Engineer: One tryptophan stands out on this target, at the end of a helix, with a glycine and a phenylalanine just after it in a loop. The target is a DUF3892 domain-containing protein from Vagococcus, and the binder is an antibody Fv. Here are the sequences we start from.

Target: MEEQITHIRKRQVSNHSTESIYEVLLDSGDTLSVPTLLDYLSWGFCYYFIDASNRPVQIEACHPIYKDSFIQSKNVNTIQDHLLLLPSF

Starting design, heavy and light variable domains: VH: QVQLQESGPGLVAPSQSLSITCTVSGFSLTDYQVNWVRQPPGKGLEWLGMIQDSGTASYNSALKSRLSISKDNSKSQVFLKMNSLHTDDTARYYCARFPSGGKAYWGQGTTLTVSS VL: DIVLTQSPASLSASVGETVTITCRASGNIDGFLAWYQQKQGKSPQLLVYYANKLADGVPSRFSGSGSGTQYSLKINSLQPEDFGSYYCQHFDPDSQTFGGGTKLEIK

The two are predicted to dock like this:
Amino acid sequence: MEEQITHIRKRQVSNHSTESIYEVLLDSGDTLSVPTLLDYLSWGFCYYFIDASNRPVQIEACHPIYKDSFIQSKNVNTIQDHLLLLPSF
Amino acid sequence: QVQLQESGPGLVAPSQSLSITCTVSGFSLTDYQVNWVRQPPGKGLEWLGMIQDSGTASYNSALKSRLSISKDNSKSQVFLKMNSLHTDDTARYYCARFPSGGKAYWGQGTTLTVSS
Amino acid sequence: DIVLTQSPASLSASVGETVTITCRASGNIDGFLAWYQQKQGKSPQLLVYYANKLADGVPSRFSGSGSGTQYSLKINSLQPEDFGSYYCQHFDPDSQTFGGGTKLEIK
């Protein structure tokens, strides 16, 4: 099962990274906290967003040592994660 | 540490309503979902429903017409209400937090007996 | 709605044996299946999630496998503390279902 993230909420921080995202809005109209989203990802559920080029990009969990876990784009190897370009809500 | 604890009336007459409270600690209800599960004596587990971090509730389709799940985030409480009780509703009622990665957190459960 | 059929309903085995419990889904569930152990008088405890991932602290003698509609829990080298009931569970964000359970008794 796959669901689309359409909007993000970010903490007010000096760095602009996906680590600052704490909540998402789904195309169903429901919202999920990042902790809940991480739990669903761990149990195999899939999430994606549509980038500026109208392409689906999968979401993955990142579990760094000694830091809080966060979500990011899967297999992104660009200067900035396009997940951060989603509109706020 | 994550804890969930159920409290309810113990004994209720048929046709009356059930109200059970799940009090949680060690996490915020704005960040995690809570499930309700029951187990009749000597029988298996039955999922009743859940309430999302957002407050959206989902229910077992067979019981949906009789169930209501709500919460108070500031009090760290989740509420299960069930109307029109039958003797078949006699069970141990659990609240639980899952999925949670490689863990699932369950309360000890509270027993409800539906009897005249 | 997905229906989970566990088999066997009950099972007796000796310490040191290997046992396998199965769970069949009425439709494809894509690995969204967990296994729980419940000892008498206690709350359920997670053993396996996402079909084959061991929960935290679960001994490696437990393993889950399967895909599509057919799933199994295997217990190698059965220990006295393994007796109790076992449940499979299908998780969907909108609904969930438990199997009917398997009671494991140690001879």
């Amino acid at each position: 099962m796959e669901e689309q993230i359409t909007h993000i909420r970010k903490r007010q921080v000096s760095n602009h990274s996906t680590e600052s995202i704490y909540e998402v809005l789904l195309d169903s109209g429901d919202t999920l906290s990042v902790p809940t989203l991480l739990d669903y990802l761990s149990w195999g559920f899939c999430y994606y967003f549509i980038d500026a080029s109208n392409r689906p990009v999968q979401i993955e969990a990142c579990h760094p040592i000694y830091k809080d876990s966060f979500i990011q784009s899967k297999n992104v190897n660009t200067i900035q994660d396009h997940l951060l370009l989603l509109p706020s809500f | 540490q994550v804890q969930l604890q159920e409290s309810g009336p113990g004994l209720v007459a048929p046709s009356q309503s059930l109200s059970i409270t799940c009090t949680v600690s060690g996490f915020s209800l704005t960040d995690y979902q809570v499930n309700w599960v029951r187990q009749p004596p000597g029988k298996g587990l039955e999922w009743l429903g859940m309430i999302q971090d957002s407050g959206t509730a989902s229910y077992n389709s067979a019981l949906k017409s009789r169930l209501s799940i709500s919460k108070d985030n500031s009090k760290s409480q989740v509420f299960l209400k069930m109307n029109s009780l039958h003797t078949d509703d006699t069970a141990r009622y659990y609240c639980a937090r899952f999925p949670s990665g490689g863990k699932a957190y369950w309360g000890q459960g509270t027993t409800l007996t539906v009897s005249s | 709605d997905i229906v989970l059929t566990q088999s066997p309903a009950s099972l007796s085995a000796s310490v040191g044996e290997t046992v396998t419990i199965t769970c069949r889904a009425s439709g494809n569930i894509d690995g969204f299946l967990a296994w729980y152990q419940q000892k008498q008088g206690k709350s359920p405890q997670l053993l396996v999630y996402y079909a084959n991932k061991l929960a935290d602290g679960v001994p490696s003698r437990f393993s889950g496998s399967g895909s599509g509609t057919q799933y199994s829990l295997k217990i190698n080298s059965l220990q006295p503390e393994d007796f109790g009931s076992y449940y499979c569970q299908h998780f969907d964000p909108d609904s969930q279902t438990f199997g009917g359970g398997t009671k494991l008794e140690i001879k």

Engineer: I'll write H: for the heavy chain and L: for the light chain, and leave target residues without a prefix. What does the starting interface look like?

Analyst: Everything here, structures and outcomes alike, is computed; no assay stands behind any of it. Residues are numbered straight along each chain, not by an antibody scheme. The tryptophan is W43. In the starting model, L:A34, L:Y49, L:Y50 and L:F91 pack against it, while L:F32 covers G44 and F45. The heavy chain reaches the neighboring strand, around D30 and S33, and the helix residues P35, T36, D39 and Y40. This design is the first baseline.

Engineer: Begin in CDR-H3, with H:P99→F. What does the proline do, and what follows?

Analyst: H:P99 packs on D39, Y40 and W43. With phenylalanine there, predicted affinity decreases sharply, and the baseline stays. The model finds no reliable placement for the variant. A likely reason is size: a large ring replaces a compact side chain in a crowded spot.

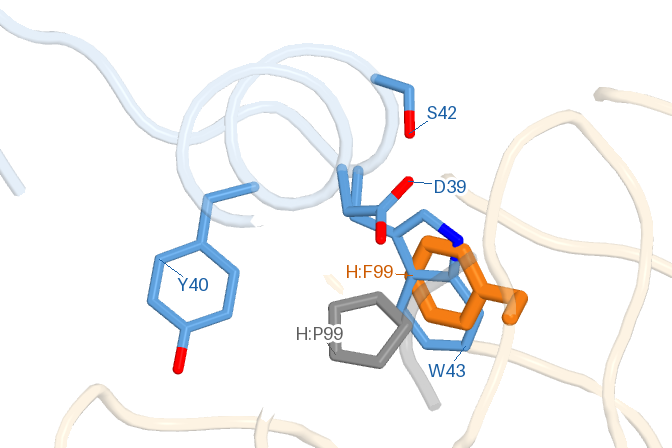
H:P99→F laid onto the earlier design's pose, with the old side chain gray, the new one orange and target residues D39, Y40, S42 and W43 blue. These views use one predicted model apiece and draw its polar contacts as dashes; the text goes by what most predictions agree on, which may be fewer bonds.

Engineer: Next is CDR-H2, with H:S54→F. What is at stake?

Analyst: H:S54 hydrogen-bonds to D30, an acidic residue on the target's strand. Computed binding goes down by a large margin, so the starting design is kept. No trustworthy pose emerges. Phenylalanine's side chain cannot hydrogen-bond to D30, which probably contributes.

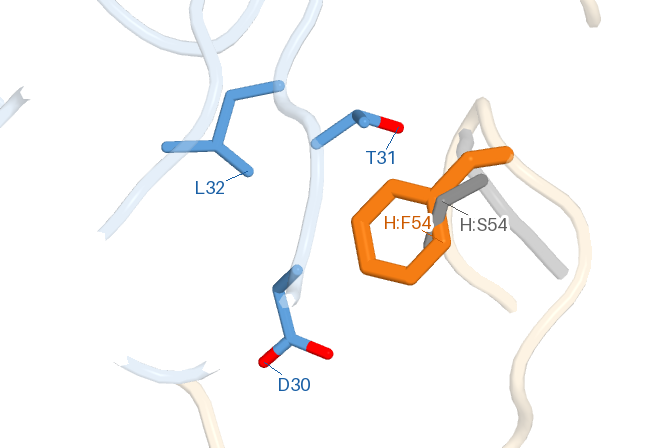
H:S54→F beside target residues D30, T31 and L32.

Engineer: Now the light chain, L:Y50→W in CDR-L2. That swaps one aromatic residue for a larger one.

Analyst: The tyrosine packs on W43 and G44. The mutation is predicted to impair binding severely, and the baseline is unchanged. The binding pose becomes uncertain, so there are no new contacts to interpret. Tryptophan is aromatic too, and nothing in the contacts explains the result.

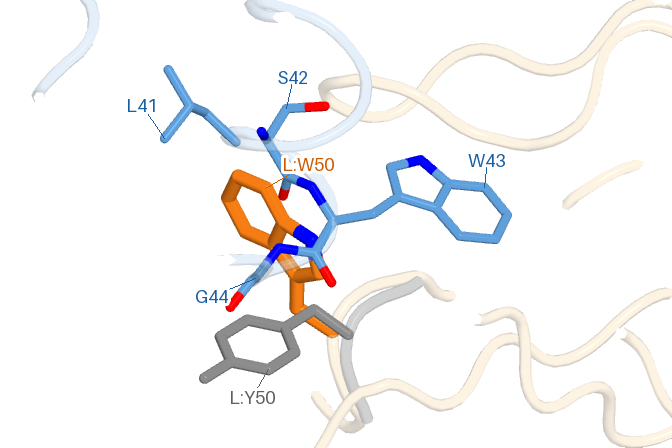
L:Y50→W laid onto the earlier design's pose, near target residues L41, S42, W43 and G44.

Engineer: Right beside it is a framework residue. What about L:Y49→M?

Analyst: L:Y49 also packs on W43. Here the predicted effect is strongly negative, and the baseline holds. The model cannot place the methionine variant with confidence. Methionine is nonpolar but lacks an aromatic ring, and that may be what W43 misses.

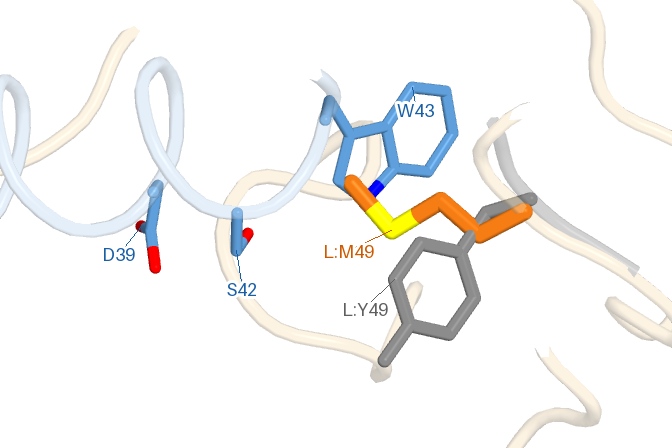
L:Y49→M laid onto the earlier design's pose, near target residues D39, S42 and W43.

Engineer: In CDR-L3, L:F91→V keeps the side chain greasy but makes it smaller. Does that matter?

Analyst: L:F91 packs on Y40, W43 and F45, three aromatic residues of the target. Predicted binding is greatly reduced, so the phenylalanine remains. The variant has no dependable pose. Valine offers less surface and no ring, a plausible loss among so many aromatics.

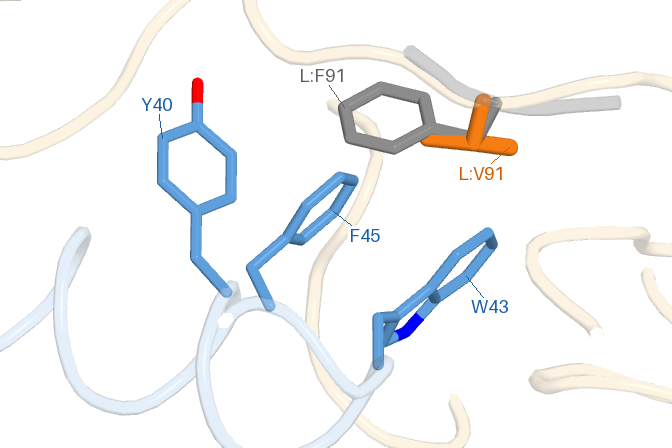
L:F91→V beside target residues Y40, W43 and F45.

Engineer: Over to CDR-H1, with H:D31→Y. What does the aspartate contribute?

Analyst: Its backbone hydrogen-bonds to S33 and T36, and the residue packs on P35. With tyrosine, predicted affinity drops steeply, and the baseline is retained. The interface is no longer modelled confidently. Those hydrogen bonds don't come from the aspartate side chain, so losing its charge is not an obvious cause; the bulk of tyrosine may disturb the fit.

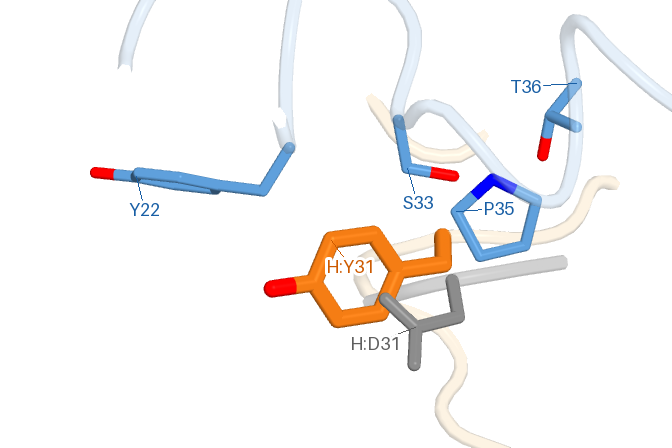
H:D31→Y laid onto the earlier design's pose, near target residues Y22, S33, P35 and T36.

Engineer: Back to CDR-L2, this time toward something small and polar: L:Y50→S.

Analyst: The baseline tyrosine still covers W43 and G44. Computed binding falls a long way, and the mutation is dropped. Again the pose is unreliable. Serine has far too little surface to replace a ring against W43, which is a reasonable explanation here.

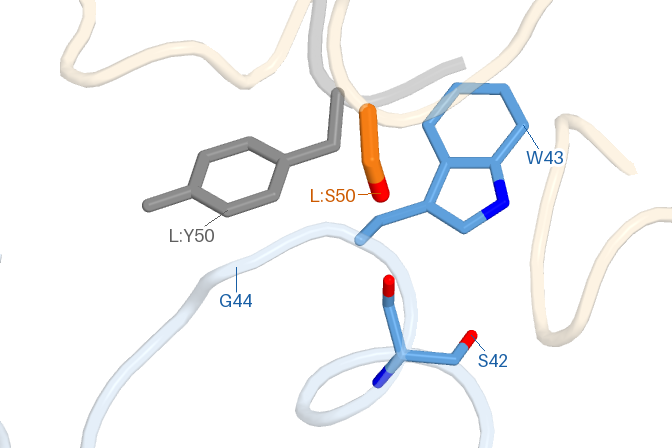
L:Y50→S laid onto the earlier design's pose, near target residues S42, W43 and G44.

Engineer: And L:F91→R, a long, charged side chain in CDR-L3?

Analyst: It replaces the phenylalanine that packs on Y40, W43 and F45. Binding is predicted to be much weaker, leaving the baseline as it was. No convincing pose is found. Arginine brings a positive charge into a mainly aromatic pocket, and probably pays for it.

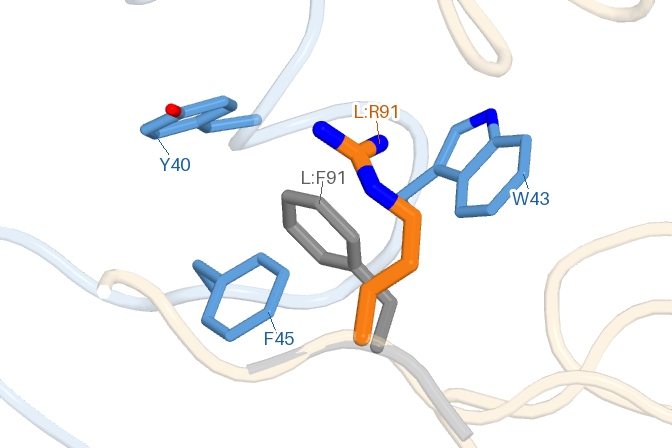
L:F91→R laid onto the earlier design's pose, near target residues Y40, W43 and F45.

Engineer: This step carries two mutations, H:Y32→F in CDR-H1 and L:Q89→Y in CDR-L3. What do the originals touch?

Analyst: H:Y32 packs on P35, while L:Q89 makes only marginal contact with W43. Together, the mutations sharply lower predicted affinity, and neither is kept. Both new residues lack a confident placement. The first removes a hydroxyl and the second adds a ring, but with no variant separating them, the blame can't be assigned.

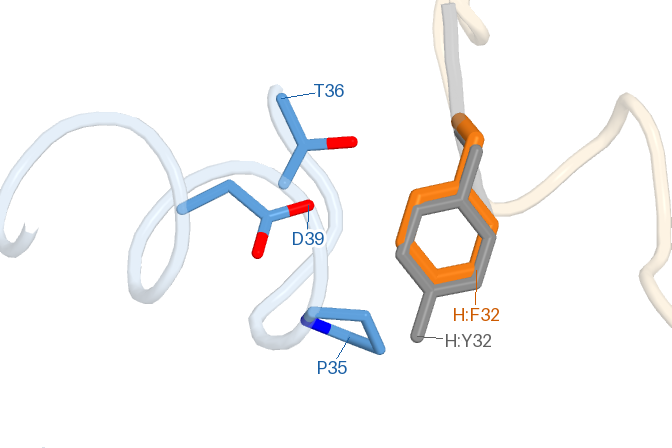
H:Y32→F laid onto the earlier design's pose, near target residues P35, T36 and D39.

Engineer: In CDR-L1, how does L:F32→W do?

Analyst: L:F32 packs on G44 and F45, in the loop after W43. The predicted effect is negative, and large, so phenylalanine stays in the baseline. The modelled pose can't be relied on. Tryptophan's extra bulk may be hard to fit beside that loop, though the contacts don't establish this.

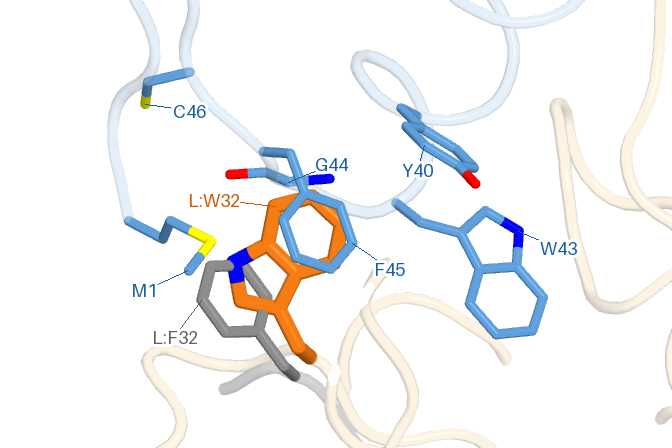
L:F32→W laid onto the earlier design's pose, near target residues M1, Y40, W43, G44, F45 and C46.

Engineer: Return to CDR-H3 with H:P99→L, greasy but without a ring.

Analyst: The proline's partners are D39, Y40 and W43. Predicted binding is again badly reduced, and the baseline does not move. The model offers no firm pose. Like phenylalanine, leucine is bulkier than proline, so crowding remains the simplest inference.

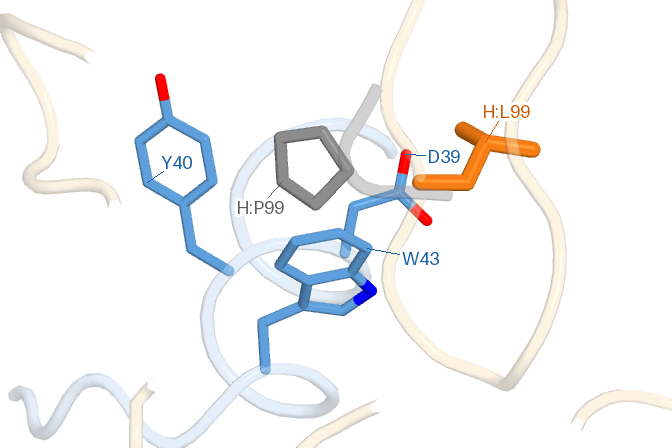
H:P99→L laid onto the earlier design's pose, near target residues D39, Y40 and W43.

Engineer: What about H:D53→S in CDR-H2?

Analyst: The aspartate side chain hydrogen-bonds to S33, both side chain and backbone, and to T36, which it also packs against. The mutation is predicted to impair binding heavily, so aspartate is kept. No confident interface is recovered. Serine can hydrogen-bond too, but it is shorter and may not reach the same partners.

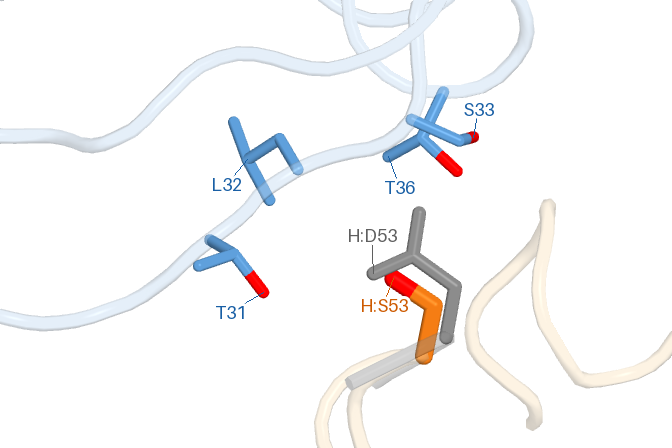
H:D53→S laid onto the earlier design's pose, near target residues T31, L32, S33 and T36.

Engineer: Now L:F32→R, which puts a charge where the phenylalanine packs on G44 and F45.

Analyst: Predicted affinity increases, and L:R32 joins the baseline. Its side chain hydrogen-bonds to the backbone of G44 and still packs on F45. The likely benefit is that arginine is both long and polar, adding a hydrogen bond without giving up contact with the phenylalanine.

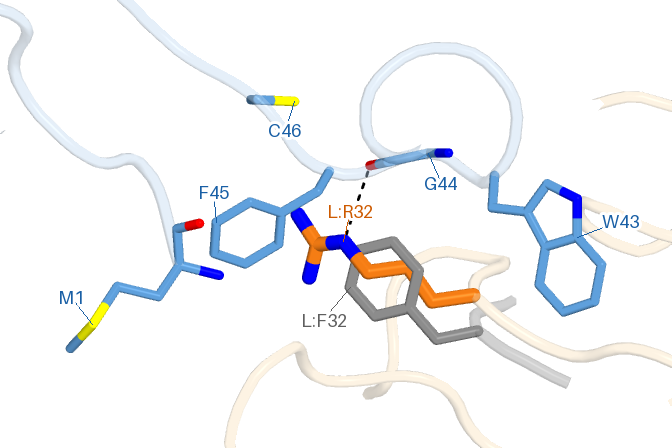
L:F32→R beside target residues M1, W43, G44, F45 and C46.

Engineer: With L:R32 in place, try its neighbor in CDR-L1, L:A34→L. What does the alanine touch?

Analyst: It packs on W43. Computed binding goes down, though less drastically than in the earlier failures, and alanine stays. L:L34 packs on W43 as well, L:R32 now reaches W43, and H:S100 gains a hydrogen bond to D39. Against that, H:Q33 and H:P99 lose their packing on Y40, and L:Y50 loses G44. The larger side chain may shift its surroundings.

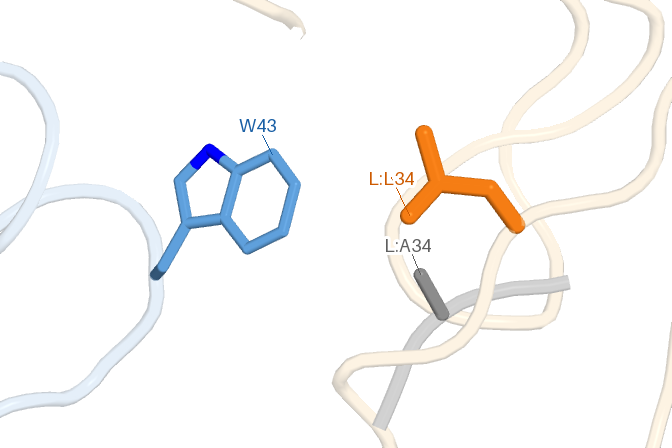
L:A34→L beside target residue W43.

Engineer: L:Y50→W again, but on the baseline that carries L:R32. Does the new context change anything?

Analyst: The tyrosine still packs on W43 and G44. Predicted binding is far lower with tryptophan, so the baseline keeps L:Y50. As before, the pose is not credible, and the contacts give no reason.

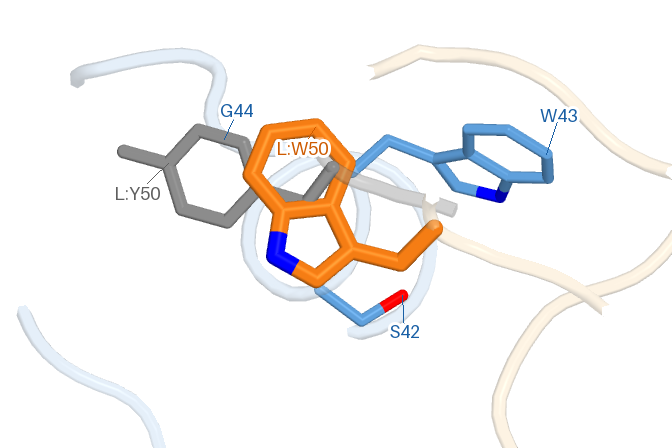
L:Y50→W beside target residues S42, W43 and G44.

Engineer: Another pair: H:S54→D and H:P99→M. What do they replace?

Analyst: H:S54 hydrogen-bonds to D30, and H:P99 packs on Y40 and W43. The pair is predicted to weaken binding greatly, and both are rejected. H:M99 keeps the proline's packing, and H:S100 gains a hydrogen bond to D39. H:D54 hydrogen-bonds to the backbone of T31 but sits near D30, while H:T56 loses its own hydrogen bond to D30. Two negative charges close together are a likely problem, though the separate effects remain unknown.

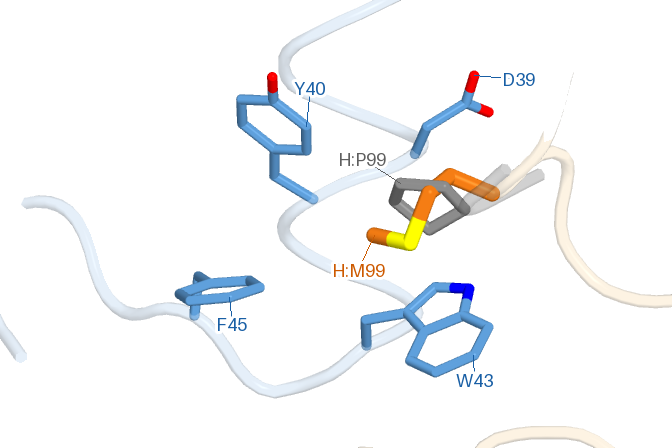
H:P99→M beside target residues D39, Y40, W43 and F45.

Engineer: Next, H:D53→N together with L:Y50→W. What is there beforehand?

Analyst: H:D53 hydrogen-bonds to S33, including its backbone, and to T36; L:Y50 packs on W43 and G44. Predicted binding is improved, and both mutations enter the baseline. H:N53 keeps hydrogen bonds to the S33 backbone and to T36, and packs on L32 and S33. L:W50 covers S42, W43 and G44, while H:Q33 loses its packing on Y40. Since L:W50 alone fails on the same baseline, it isn't sufficient by itself; H:N53 alone is untested.

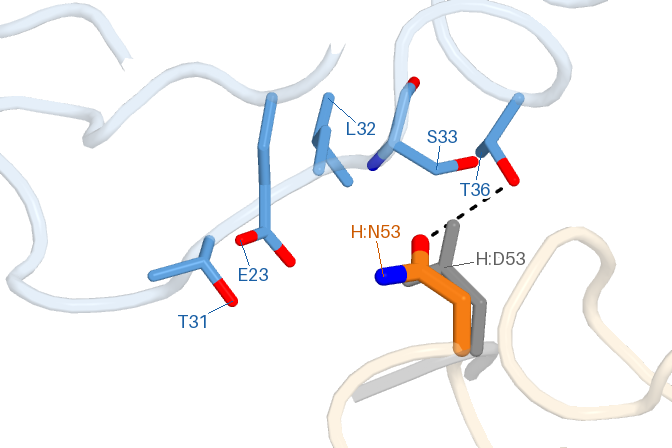
H:D53→N beside target residues E23, T31, L32, S33 and T36.

Engineer: And L:A34→L once more, on this updated baseline?

Analyst: Here the alanine makes only slight contact with W43. The mutation is predicted to improve binding, so L:L34 is carried forward. Leucine packs on W43, although H:P99 gives up its packing there and L:W50 gives up G44. The added nonpolar surface plausibly helps, but the contacts don't settle why the same mutation loses in the earlier context.

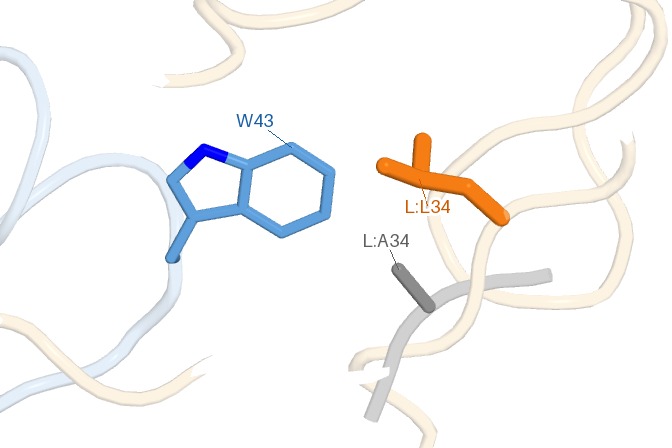
L:A34→L beside target residue W43.

Engineer: Which design finishes as the overall best?

Analyst: This last baseline, which combines L:R32, H:N53, L:W50 and L:L34. Its predicted affinity is far above the starting design's, and its interface is modelled with confidence.

Final design, heavy and light variable domains: VH: QVQLQESGPGLVAPSQSLSITCTVSGFSLTDYQVNWVRQPPGKGLEWLGMIQNSGTASYNSALKSRLSISKDNSKSQVFLKMNSLHTDDTARYYCARFPSGGKAYWGQGTTLTVSS VL: DIVLTQSPASLSASVGETVTITCRASGNIDGRLLWYQQKQGKSPQLLVYWANKLADGVPSRFSGSGSGTQYSLKINSLQPEDFGSYYCQHFDPDSQTFGGGTKLEIK

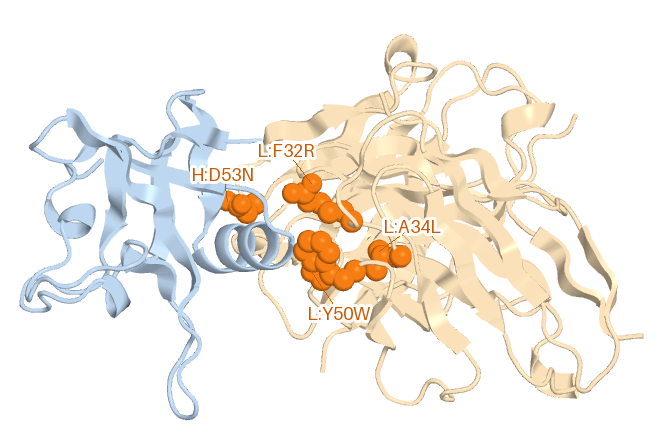
The whole final complex, with the target pale blue, the binder pale orange and the side chains that differ from the start shown as orange spheres.

Engineer: What does this target want from a binder?

Analyst: Around W43, the predictions favor broad nonpolar and aromatic cover. Keep the rings at L:Y49 and L:F91; methionine at the first, and valine or arginine at the second, are all predicted to cost dearly. At L:50, serine looks too small, and tryptophan is favored only alongside H:N53. Leucine at L:34 likewise depends on context. Beside G44 and F45, the predictions prefer arginine at L:32 to phenylalanine or tryptophan.

Engineer: And on the heavy chain?

Analyst: Toward S33 and T36, a side chain that can hydrogen-bond and is long enough to reach is favored at H:53. Asparagine does well there, though only tested with L:W50, and serine does poorly. Near D30, a small hydrogen-bonding residue suits H:54; avoid a bulky ring, and be wary of added negative charge. Keep proline at H:99, where larger replacements fare badly, although methionine was only tried with another mutation. Aspartate at H:31 is preferred to tyrosine, while H:Y32 remains an open question.